Fitting a minibinder to formamidopyrimidine-DNA glycosylase

A protein surface that mixes aromatic rings with charged side chains poses an awkward chemical problem. Covering a ring sheds water favorably, but covering a charge is costly unless a polar partner takes the water's place. The site considered here, on the DNA repair enzyme formamidopyrimidine-DNA glycosylase from Bacillales, has both kinds of group close together.

The target sequence is: MHELPELDNYRALLAEQFAGALITGVEITNVKAFQASEEEIQRDVVGKVLWFVERRGLHLLLHLDNGKRLLLRLGQGAYLYKGSEEDRPDRAAQVKLHFGEIVLYCVGLKSDDLQLLKVLEVEEKLGRFGYDALDKRLTIDRFIAAFAKKRSSIKTALMDQNVISGIGTVYSDEICYAAGLRPDAKIPVFERATWERLYEAMHKILKEAISHGGAGEQPFAAGDALTGGQRNLFQVYDREGQACPQCGGLIEKIEVSGRKAFVCSDCQKDQ

The starting design, a helical minibinder of 72 residues, is: GFYDGLTPEEREIAAKYKDELEAKMAKAFTEGDYAELGRLHEEAEKSPALAAVFAEVYLMLFAERKRRKARR

The target's W51 and F52 sit on a strand, and the site also includes acidic D8, E16 and E123 and basic R69 and K136. All structures and binding outcomes here come from computation, not experiment. Each mutant is made from, and compared with, the best design so far.

What does E42D/Y58M/F62L do to the starting design? The mutant is expected to be a stronger binder and is carried forward. On helix 2, position 42 leaves the like-charged target E54 and trades a salt bridge with target R56 for one with R69. On helix 3, M58 keeps the tyrosine's contacts with target W51 and F52, while L62 reaches W51 in place of A15 and E16. The whole binder also shifts, so no single change can take the credit.

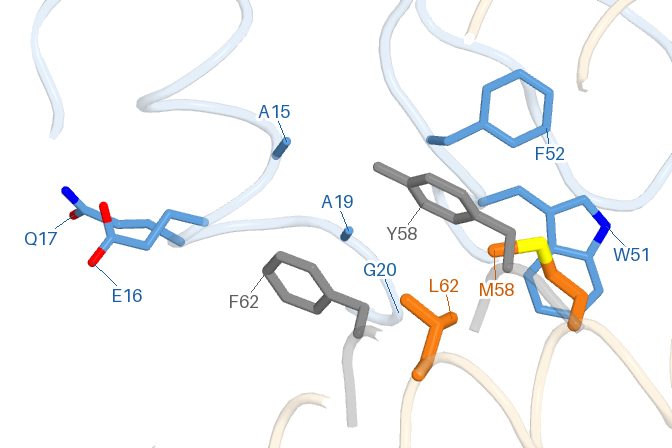
F62L and Y58M near target A19, W51 and F52, with old side chains in gray, new ones in orange and target residues in blue. Here and below, any dashes link polar atoms that lie close in one sampled model; the text follows the consensus of the predictions, so the two can differ.

How does A35R/A55W/R65M fare? It is predicted to destabilize the complex greatly and is set aside. All three original residues only graze the target, and the mutant cannot be placed reliably. A tryptophan at binder position 55 may crowd target W51, but that is conjecture.

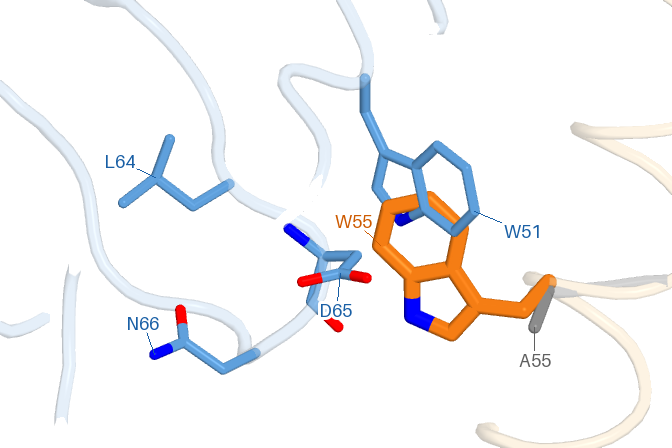
A55W, laid onto the earlier design's pose, near target W51, L64, D65 and N66.

What about F54Y, on helix 3? A much weaker binder is expected, so phenylalanine stays. F54 lightly contacts target W51 and F52, while the mutant has no dependable binding arrangement. Perhaps the added hydroxyl lacks room or a polar partner.

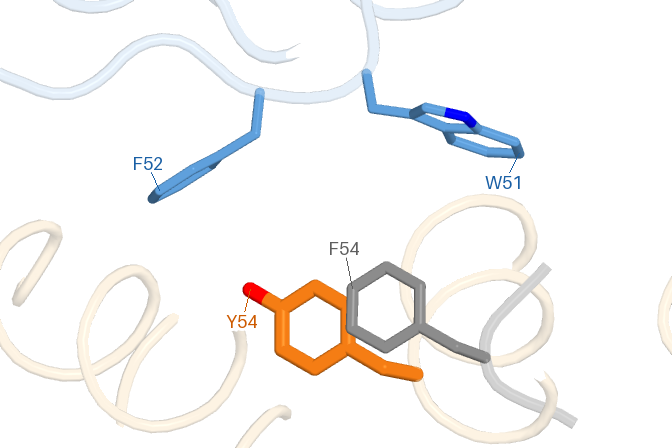
F54Y beside target W51 and F52.

What happens with D42F, on helix 2? This change is predicted to stabilize the complex greatly and is kept. The aspartate forms a salt bridge with target R69 but lies near the negative E123. Phenylalanine gives up that bridge and rests against target V119 and E123, probably relieving repulsion while covering more nonpolar surface.

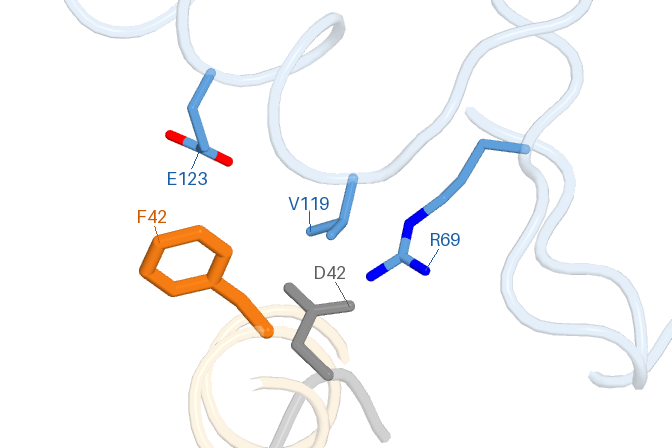
D42F among target R69, V119 and E123.

How does L62V, on helix 3, compare? It is expected to be a much weaker binder, and leucine stays. L62 spans target A19, G20 and W51, whereas valine reaches only G20 and seems too short for the space. The binder's R65 also loses its salt bridge with target E16.

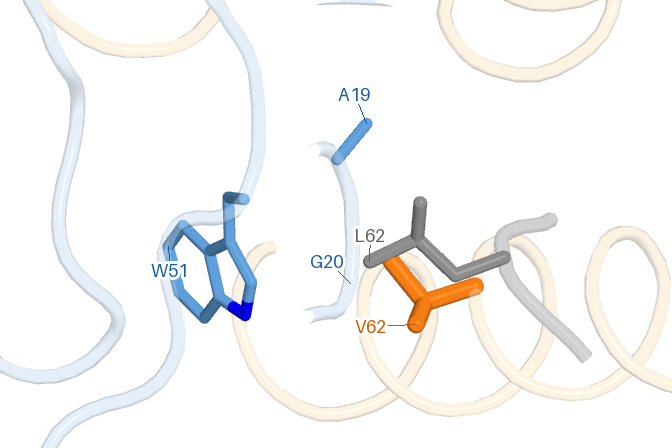
L62V beside target A19, G20 and W51.

What follows from F42Y/R65Q? The pair is predicted to destabilize the complex strongly and is dropped. Tyrosine retains contact with target V119 but not E123. Glutamine replaces neither the arginine's salt bridge to target E16 nor its hydrogen bond to the A15 backbone. Either change could be responsible.

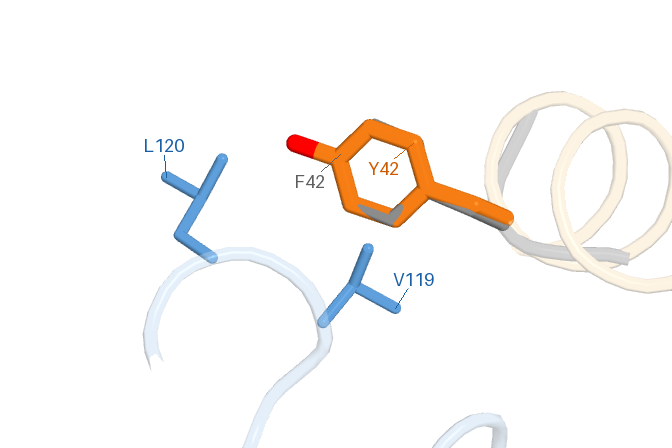
F42Y near target V119 and L120, with the old binder laid onto the new pose.

And R65D by itself? A weaker binder is expected, so arginine remains. Aspartate makes no lasting contact, losing the links to target A15 and E16. A short, negative side chain is probably ill suited to reaching a backbone carbonyl beside a glutamate.

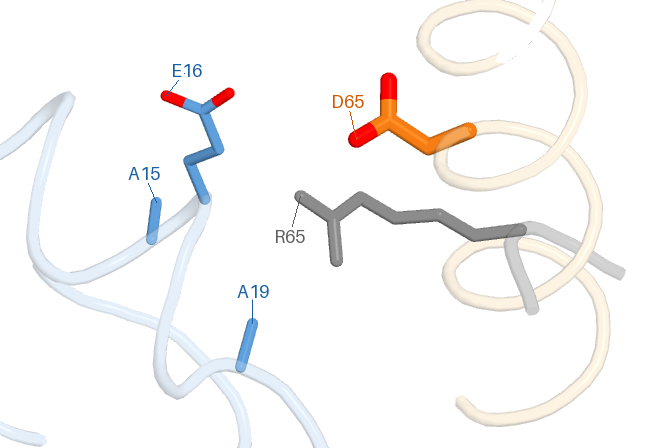
R65D near target A15, E16 and A19.

What does D33E do in the loop before helix 2? It is predicted to destabilize the complex and is not kept. Both acids form a salt bridge with target K136, but only aspartate also nestles against it, suggesting that length matters as well as charge.

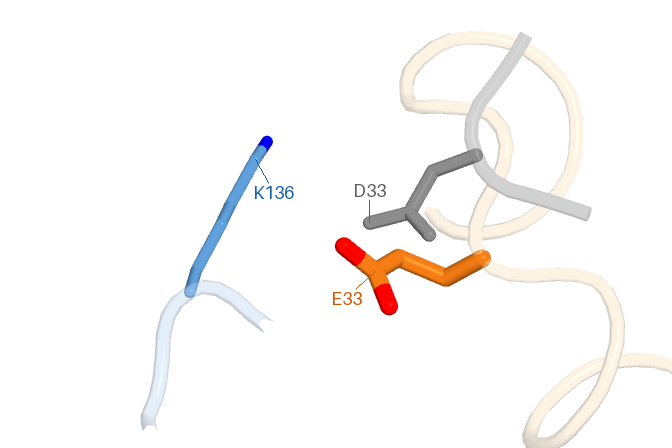
D33E beside target K136.

Where does E12A/F42D land? This mutant is expected to be a much weaker binder and is discarded. Position 12, on helix 1, has no persistent target contact in either form. D42 regains the bridge to target R69 but loses the ring's contact with E123, consistent with the earlier preference for phenylalanine.

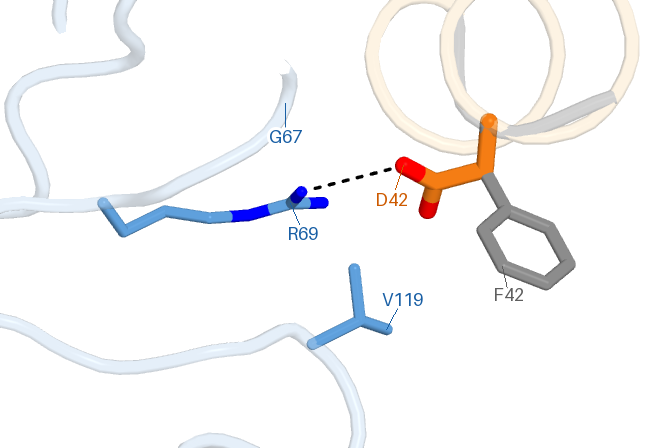
F42D near target G67, R69 and V119, with the old binder laid onto the new pose.

What comes of L37Q/L59T? The pair is predicted to stabilize the complex and joins the best design so far. Their own contacts do not explain why: position 37 on helix 2 still touches target F52, and position 59 on helix 3 still has no regular partner. Elsewhere, the binder's M25 gains contact with target F52 and its Y34 hydrogen-bonds to target D8, so the benefit may be indirect.

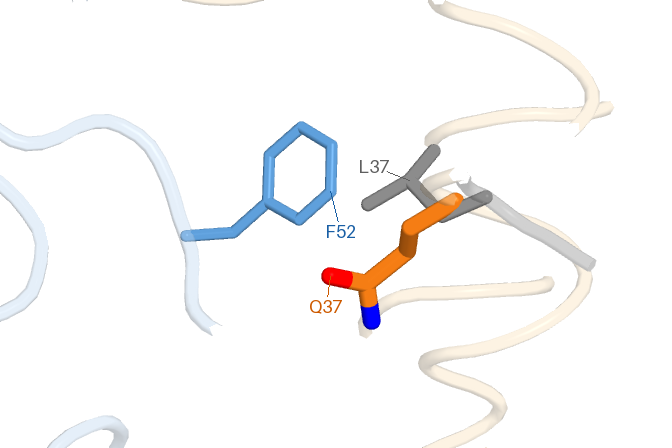
L37Q beside target F52.

How about F54Y/L62W? It is predicted to destabilize the complex greatly, and neither change is kept. Y54 touches target W51 but no longer F52. W62 exchanges leucine's packing against target W51 for a hydrogen bond to its backbone. Since F54Y alone is already predicted to be costly, the tryptophan's share is unclear.

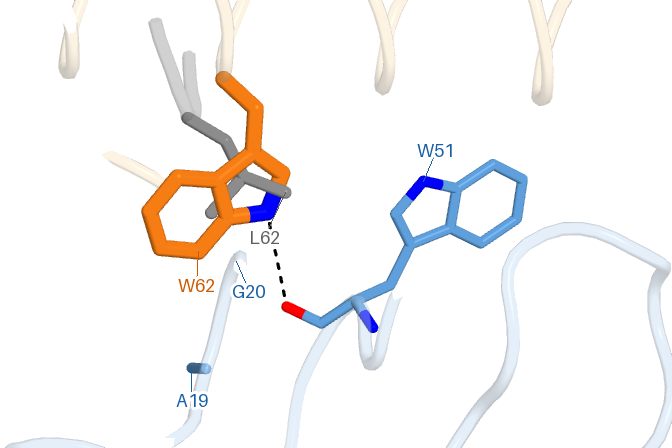
L62W near target A19, G20 and W51.

What is the effect of G38M, on helix 2? The mutant is expected to be a weaker binder, so glycine stays. G38 skims target F52, E54 and H63. Methionine settles against F52, but the binder's M25 loses that same ring, its D33 loses the bridge to target K136, and its Y34 loses the bond to target D8. The added bulk may displace its neighbors.

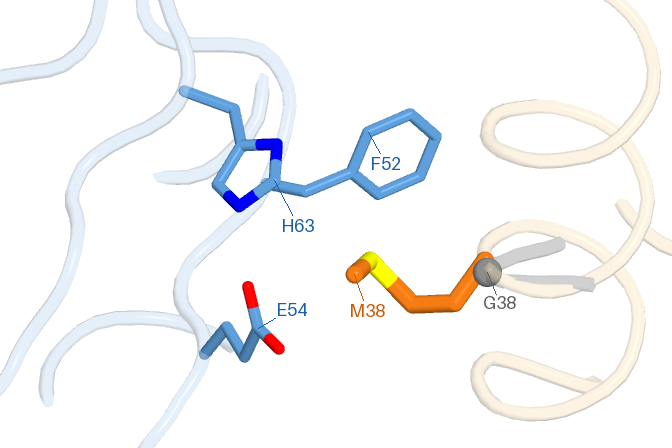
G38M near target F52, E54 and H63, with the old binder laid onto the new pose.

What does G38M/H41W/M58I give? A much weaker binder is expected, and it is set aside. Beforehand, H41 and M58 both lie against target W51 and F52, and H41 hydrogen-bonds to target H63. No trustworthy placement emerges for the mutant, so its contacts cannot explain the loss.

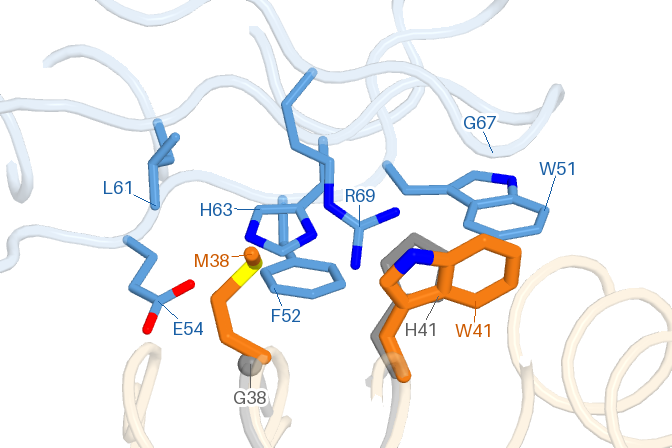
H41W and G38M, laid onto the earlier design's pose, near target W51, F52, H63 and R69.

How does Y34F/G38A/M58L turn out? It is predicted to destabilize the complex strongly and is dropped. On helix 2, F34 preserves the tyrosine's packing but cannot make its hydrogen bonds to target D8 and R55. A38 presses on target F52 and E54, while L58 keeps methionine's partners. The missing hydroxyl is a plausible cause, though it is not isolated.

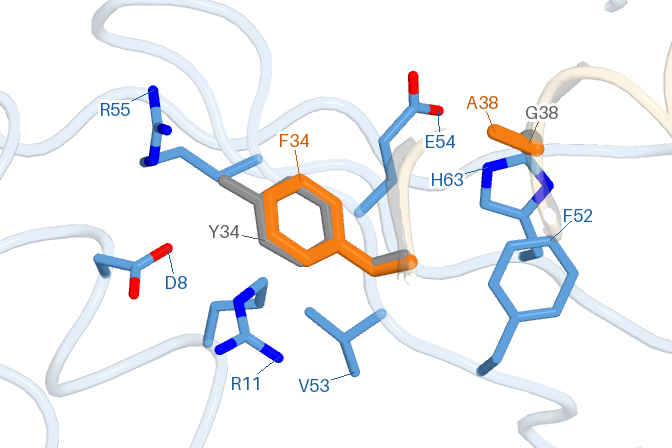
Y34F and G38A near target D8, R11, F52, E54 and R55.

And E45L/M58I/K69H? This is expected to be a much weaker binder and is not kept. Leucine on helix 2 forfeits the salt bridge to target R69, and histidine on helix 3 loses lysine's bridge and backbone hydrogen bond to target E16. I58 still touches target W51 and F52. Lost charge pairing probably contributes, although isoleucine's shape may too.

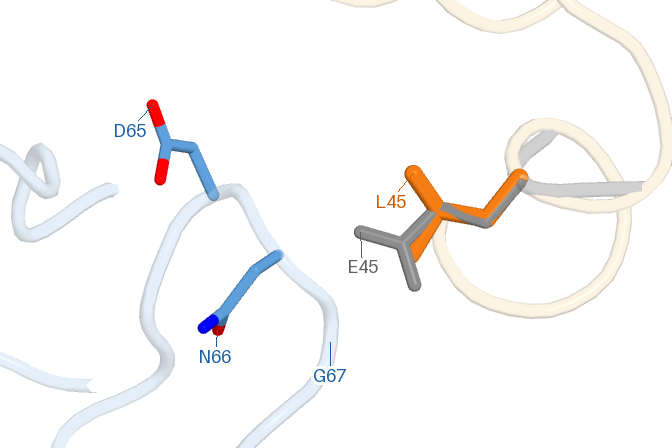
E45L near target D65, N66 and G67, with the old binder laid onto the new pose.

What happens with F29Y/L62Y? The pair is predicted to destabilize the complex greatly and is set aside. Position 29, on helix 1, loses its faint contact with target W51. Y62 keeps leucine's partners and adds a hydrogen bond to the W51 backbone, yet the binder's M58 leaves target F52 and its K69 leaves target E16. The larger ring may nudge helix 3 out of place.

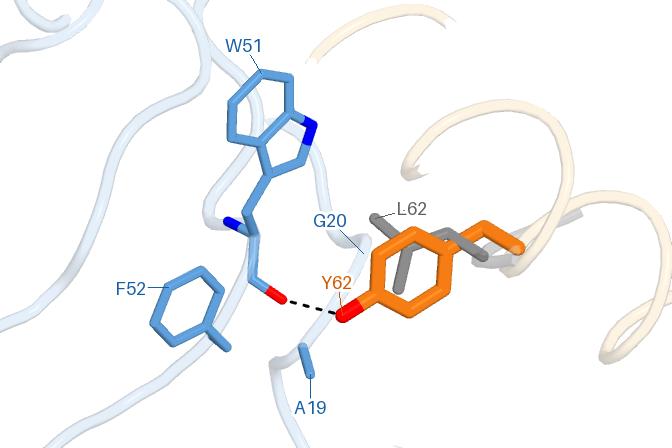
L62Y near target A19, G20, W51 and F52.

The best design overall carries L37Q/E42F/Y58M/L59T/F62L and is expected to be a much stronger binder than the start, with a confidently modelled interface.

Its sequence is: GFYDGLTPEEREIAAKYKDELEAKMAKAFTEGDYAEQGRLHFEAEKSPALAAVFAEVMTMLLAERKRRKARR

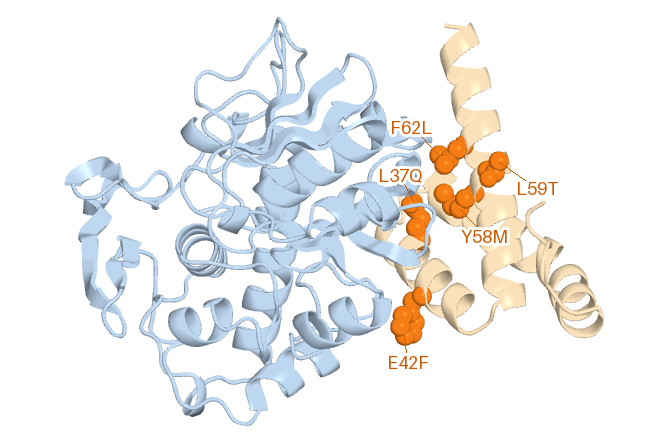
The whole final complex, with the target in pale blue, the binder in pale orange and side chains that differ from the start as orange spheres.

For this target, the predictions favor a close-fitting cover over W51 and F52, supplied by the binder's M25, Q37, H41, F54, A55, M58 and L62. Single changes support phenylalanine over tyrosine at binder position 54, leucine over valine at 62, and glycine over methionine at 38. At 42, facing target V119 and E123, phenylalanine is strongly preferred to aspartate, even at the cost of a salt bridge.

Around that center, the predictions favor polar partners with suitable reach: the binder's D33 for target K136 and its R65 for the target backbone around E16. With less direct evidence, they also favor binder Y34 for target D8 and R55, binder E45 for target R69, and binder K69 for target E16. They argue against removing these partners, placing an acid at binder position 42 or 65, or adding bulk near the target's two rings, where an extra contact often comes with losses elsewhere.